# Side-chain replacements in a minibinder against a Parasutterella excrementihominis peptidase

The starting design was a 79-residue helical minibinder that rested its second and third helices against a peptidase from Parasutterella excrementihominis.

Target, possibly one domain of the protein: MRFGSFKNKNLEQFVVNGKTKGIRQDLIPNLAHLLTVMRFTGKPEGFDPKWRCHFLCQSGRYSLTVKGAWRLTFAFSGEEAVAIDLEQYH

Starting design: SEVDELVDLAEKMIDAILKESDDPKERKEAEVMAEALRDIKKFLGGSAVVRAGAAEGLRQAIKLLREKYPHLPGIRELQ

Structure prediction before any mutation:
Amino acid sequence: MRFGSFKNKNLEQFVVNGKTKGIRQDLIPNLAHLLTVMRFTGKPEGFDPKWRCHFLCQSGRYSLTVKGAWRLTFAFSGEEAVAIDLEQYH
Amino acid sequence: SEVDELVDLAEKMIDAILKESDDPKERKEAEVMAEALRDIKKFLGGSAVVRAGAAEGLRQAIKLLREKYPHLPGIRELQ
């Protein structure tokens, strides 16, 4: 899928320029992996089960487990991922 | 290197879809994935940690391509 917008500026710089500033170092291998796979899939069902992709009905967003309590989240606008964010859940 | 082989394989698979598919939807998907592959090269030019993560992602993407396009001879024949 194409990436339409980012909610997290550091994540945007990582995707656009490969810069890791402001992102926890221990998340980087899994983020690079996940973001790479996202670019080649057009559907939420295309993710490997280990990423625990699921829909959050209350927010209308998809959630992928990066590591521990950290999530990569996004919504669809048409076929694009939008408001892509890196969030820590409680 | 292994990363260069993965990129070359992904390029060949995308080109096979564009060459062999008569389905406009599949050809559009291949063009989007060609964009994706160009963008991922920025990760492959990064630190060793970023490159390793992107390489794992690319291995998974190649697996997904084999699963999605098994009807294309070029996809079935690529390693």

Binder helix 2 formed salt bridges with target Arg2 and Arg39, while helix 3 ran along target Ile28, Pro29, His33 and Val37. Both gathered hydrophobic side chains around target Phe40. All structures and binding changes here were predicted by computation, and none was checked by measurement.

## Asparagine in place of Gly57, phenylalanine in place of Leu58

On binder helix 3, Gly57 grazed target His33, Thr36 and Val37, and Leu58 lay against target Phe40. The binder bearing both replacements was predicted to stick worse than the starting design. Asn57 hydrogen-bonded to target His33 and Phe58 kept the leucine's contact, but helix 2 lost several contacts, perhaps because the added bulk shifted the binder.

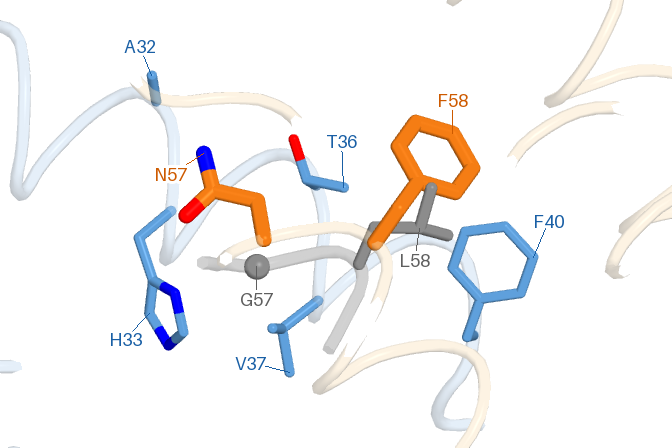
Asn57 and Phe58 (orange) replace the old residues (gray) near target His33, Thr36 and Phe40 (blue). Each close-up shows one of several predicted models, with close polar atoms joined by dashes; the text counts only contacts that most of the models share.

## Leucine in place of Ala36, isoleucine in place of Leu64

Ala36 on helix 2 sat against target Arg39 and Phe40, while Leu64 on helix 3 brushed target Val37 and Gly46. The predicted consequence was preserved binding, and the pair was not kept. Leu36 exchanged target Phe40 for Met1 and Arg2, and Ile64 stayed peripheral, so gains and losses may have cancelled.

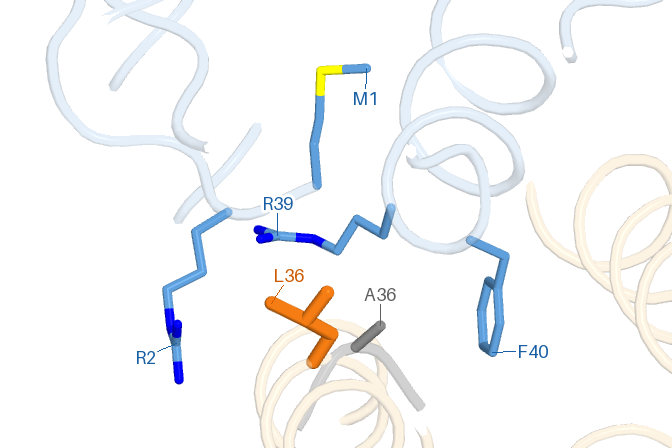
Leucine in place of Ala36, with target Met1, Arg2, Arg39 and Phe40.

## Alanine in place of Val49, serine in place of Gly57

Val49 on helix 3 covered target Ile28 and Pro29, and Gly57 lay near target His33. This mutant was expected to come out far behind the starting design. Ala49 scarcely reached the target. Ser57 hydrogen-bonded to target His33, but binder Gly53 lost its backbone bond to that residue, possibly through crowding.

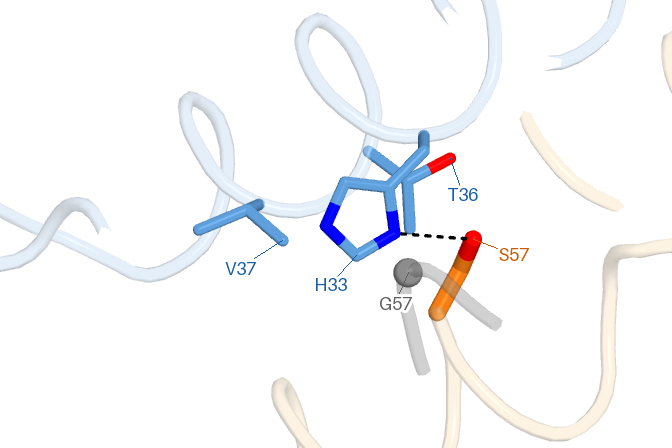
Serine in place of Gly57, with target His33, Thr36 and Val37.

## Isoleucine in place of Glu35, proline in place of Ala36

On helix 2, Glu35 paired with target Arg2, and Ala36 touched target Arg39 and Phe40. This binder was predicted to hold far worse than the starting design. Ile35 could not form the salt bridge, and Pro36 retained only target Arg39. Proline, lacking a backbone NH, probably also strained the helix.

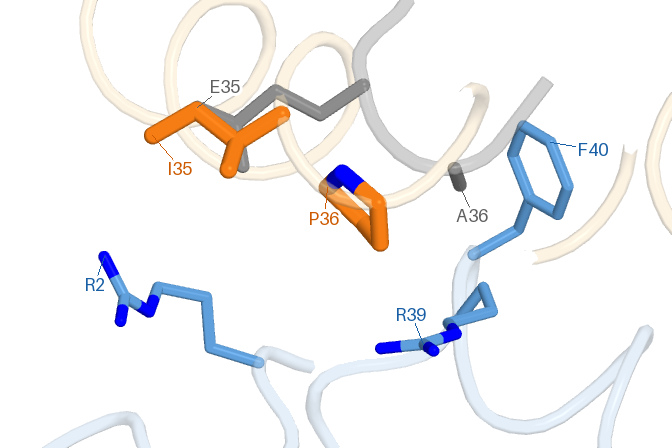
Replacements Ile35 and Pro36, with target Arg2, Arg39 and Phe40.

## Valine in place of Leu37, leucine in place of Gln60

Leu37 on helix 2 met target Phe40, and Gln60 on helix 3 met target Val37. The computed result was weakened binding. Both new residues kept those partners, but helix 2 lost other contacts. Valine's poorer fit to helices may have contributed, as may the loss of a polar group at position 60.

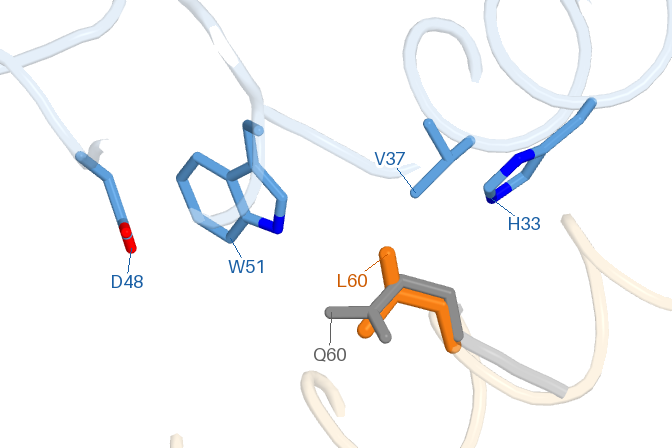
Leucine in place of Gln60, with target His33, Val37, Asp48 and Trp51.

## Leucine in place of Phe43, asparagine in place of Glu56

Phe43 on helix 2 nestled among target Phe14, Val15, Ala32 and Leu35, while Glu56 on helix 3 leaned on target His33. The mutant was expected to finish level with the starting design, which stayed. Asn56 kept its partner and Leu43 made only glancing contacts, suggesting that the aromatic ring was dispensable.

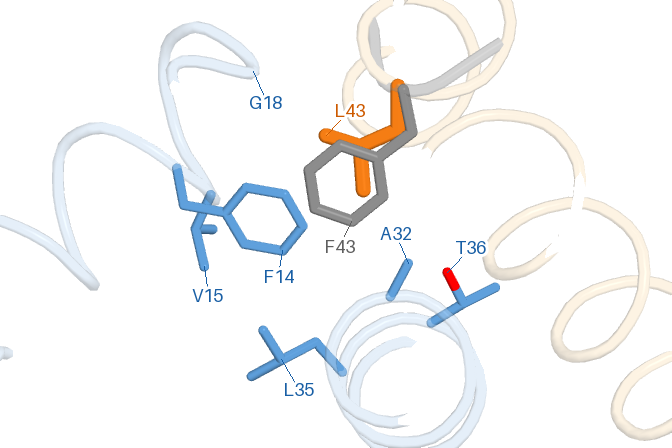
Leucine in place of Phe43, with target Phe14, Val15, Ala32 and Leu35.

## Leucine in place of both Phe43 and Ala54

Phe43 occupied the patch around target Phe14, and Ala54 on helix 3 skimmed target Ala32, His33 and Thr36. The binder bearing both leucines was predicted to stick better and became the best design so far. Leu43 met target Asn17, Leu54 reached target Ala32, and binder Glu35 gained a salt bridge to target Arg39. Leu54 may have filled space vacated by the ring, though neither replacement was tried alone.

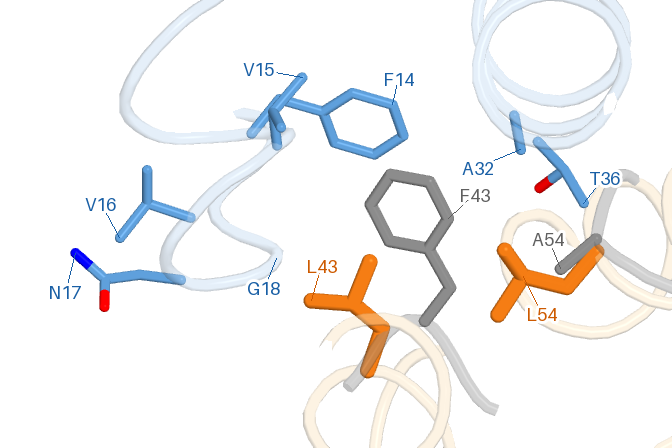
Replacements Leu43 and Leu54, with target Phe14, Asn17 and Ala32.

## Asparagine in place of Glu56, methionine in place of Leu64

Glu56 rested on target His33, and Leu64 hardly reached target Val37 and Gly46. The predicted effect was unchanged binding, so neither replacement was adopted. Asn56 held the same contact and Met64 reached target Thr41, apparently too marginal a gain to matter.

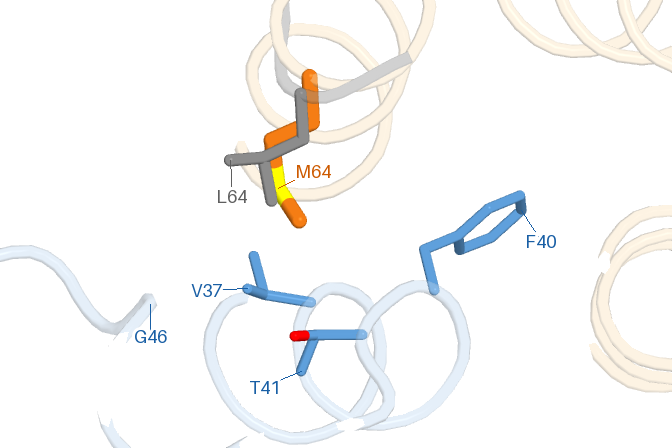
Methionine in place of Leu64, with target Val37, Thr41 and Gly46.

## Phenylalanine in place of both Ala36 and Leu43

Ala36 adjoined target Arg39 and Phe40, and Leu43 touched target Asn17. Predictions put this mutant far behind the best design so far. Phe36 reached target Met1, Arg2 and Arg39, and Phe43 met target Phe14, Val15 and Gly18. Binder Glu35 lost target Arg39 and binder Leu54 lost target Ala32, suggesting that the rings displaced their neighbors.

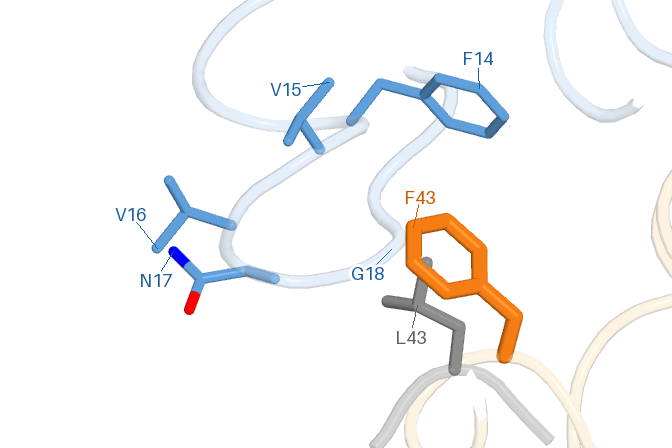
Phenylalanine in place of Leu43, with target Phe14, Val15, Asn17 and Gly18.

## Alanine in place of Val49, phenylalanine in place of Gly57

Val49 lay on target Ile28 and Pro29, while Gly57 faced target His33, Thr36 and Val37. This binder was modelled as sticking far worse than the best design so far. Ala49 kept its partners, and Phe57 contacted target Thr36, Val37, Phe40 and Phe47. However, binder Gly53 again lost its backbone bond, as though the ring had wedged the helices apart.

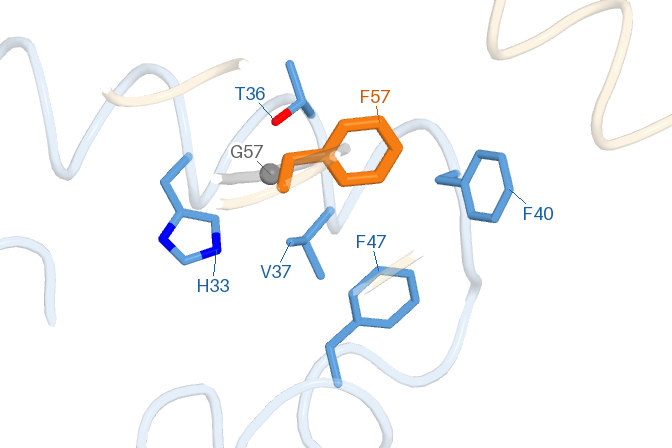
Phenylalanine in place of Gly57, with target Thr36, Val37, Phe40 and Phe47.

## Asparagine in place of Glu56, glutamate in place of Gln60

Glu56 touched target His33, while Gln60 hydrogen-bonded to that histidine and rested on target Val37. The predicted consequence was strengthened binding, making this the best design so far. Both positions kept their contacts, and Glu60 added a hydrogen bond to target Trp51 despite the nearby negative charge of target Asp48. Since Asn56 had appeared in neutral mutants, that bond was the likelier cause.

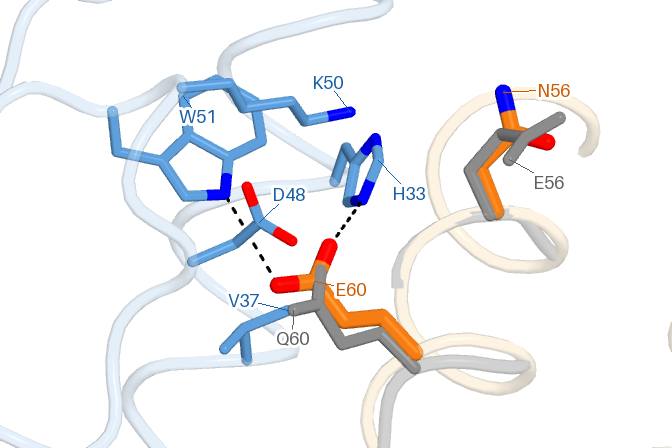
Replacements Asn56 and Glu60, with target His33, Val37, Asp48 and Trp51.

## Glutamine in place of Asn56, leucine in place of Ala61

On helix 3, Asn56 contacted target His33 and Ala61 contacted target Phe40. The mutant was expected to trail the best design so far. Gln56 added a hydrogen bond to the histidine and Leu61 stayed on the ring, but helix 2 contacts changed, including loss of Lys28's salt bridge to target Glu79. The larger leucine may have tilted the binder.

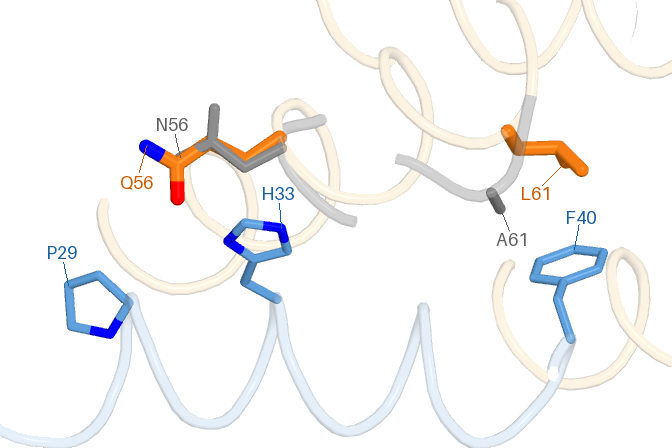
Replacements Gln56 and Leu61, with target Pro29, His33 and Phe40.

## Tyrosine in place of Met33, glutamate in place of Ala52

Met33 on helix 2 bordered target Phe40, while Ala52 on helix 3 had no consistent partner. This binder was predicted to stick about as well as the best design so far and was not kept. Tyr33 seemed to fill methionine's role, and Glu52 merely brushed target Pro29.

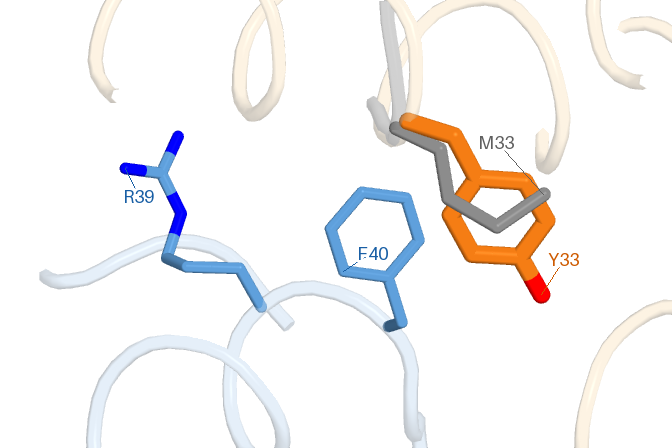
Tyrosine in place of Met33, with target Arg39 and Phe40.

## Arginine in place of Lys28, lysine in place of Glu77

Lys28 on helix 2 paired with target Glu79, and Glu77 on helix 4 made no lasting target contact. Computed binding was preserved, and neither replacement was retained. Arg28 only grazed the target's glutamate and Lys77 found no partner, so this salt bridge probably contributed little.

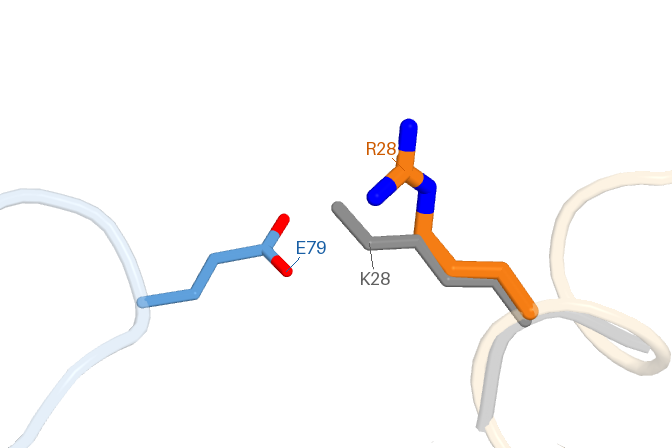
Arginine in place of Lys28, with target Glu79.

## Phenylalanine in place of Leu43, glutamine in place of Glu60

Leu43 met target Asn17, and Glu60 hydrogen-bonded to target His33 and Trp51. This double reversion was expected to fall far behind the best design so far. Phe43 returned to target Phe14 and Val15, while Gln60 lost both hydrogen bonds. The result supported the earlier gains without separating the two positions.

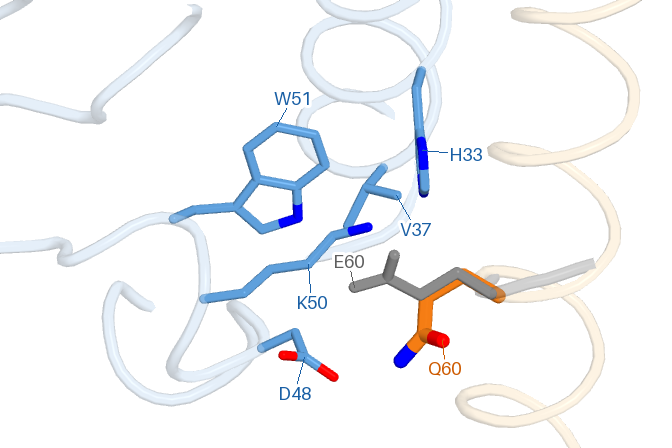
Glutamine in place of Glu60, with target His33, Val37 and Trp51.

## Glutamine in place of Glu11, leucine in place of Val49

Glu11 on helix 1 had no regular target contact, and Val49 covered target Ile28 and Pro29. The mutant was predicted to hold about as well as the best design so far, which stayed. Gln11 remained unengaged, and Leu49 also reached target Gln25, to no apparent benefit.

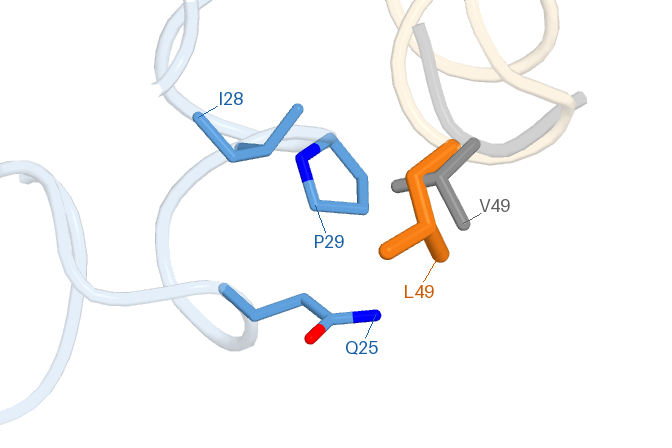
Leucine in place of Val49, with target Gln25, Ile28 and Pro29.

## Tyrosine in place of Met33, leucine in place of Val49

Met33 lay against target Phe40, and Val49 against target Ile28 and Pro29. The modelled consequence was preserved binding, and the pair was not adopted. Both new side chains kept those partners, suggesting that these positions had room to spare.

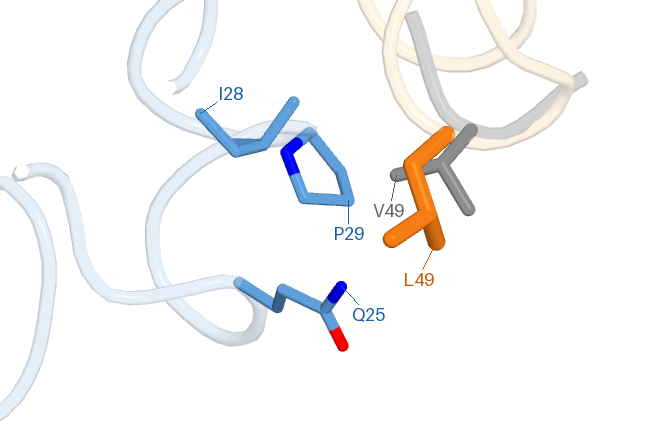
Leucine in place of Val49, beside target Gln25, Ile28 and Pro29.

## The final design and what this target wants

The best design overall carried leucine in place of both Phe43 and Ala54, asparagine in place of Glu56, and glutamate in place of Gln60. It was predicted to bind better than the start, with a confidently modelled interface.

Final design: SEVDELVDLAEKMIDAILKESDDPKERKEAEVMAEALRDIKKLLGGSAVVRAGLANGLREAIKLLREKYPHLPGIRELQ

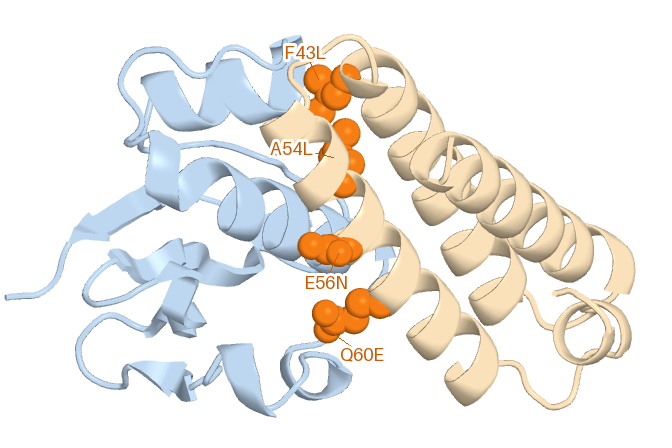
The final complex, with the target pale blue, the binder pale orange and the changed side chains as orange spheres.

The predictions favored a hydrophobic cradle for target Phe40, built from binder Met33, Ala36, Leu37, Ile40, Leu58 and Ala61. Beside it, acidic binder residues Glu35 and Asp39 paired with the target's arginines. Binder Gly53 held a backbone bond to target His33, with Gly57 apparently allowing the close approach. The predicted gains came from leucines at binder positions 43 and 54 together, and from Glu60, a hydrogen-bond acceptor for target His33 and Trp51, alongside Asn56. Binder position 49 suited valine or leucine, and position 33 methionine or tyrosine.

The predictions disfavored mutants that gave binder position 57 a side chain, put proline or phenylalanine at 36, shortened 37 or 49, put leucine at 60 or 61, or restored Phe43 alongside Leu54. Each came with a second replacement, so individual blame remained an inference. Added contacts alone were a poor guide, since several mutants gained them locally while losing others across the interface.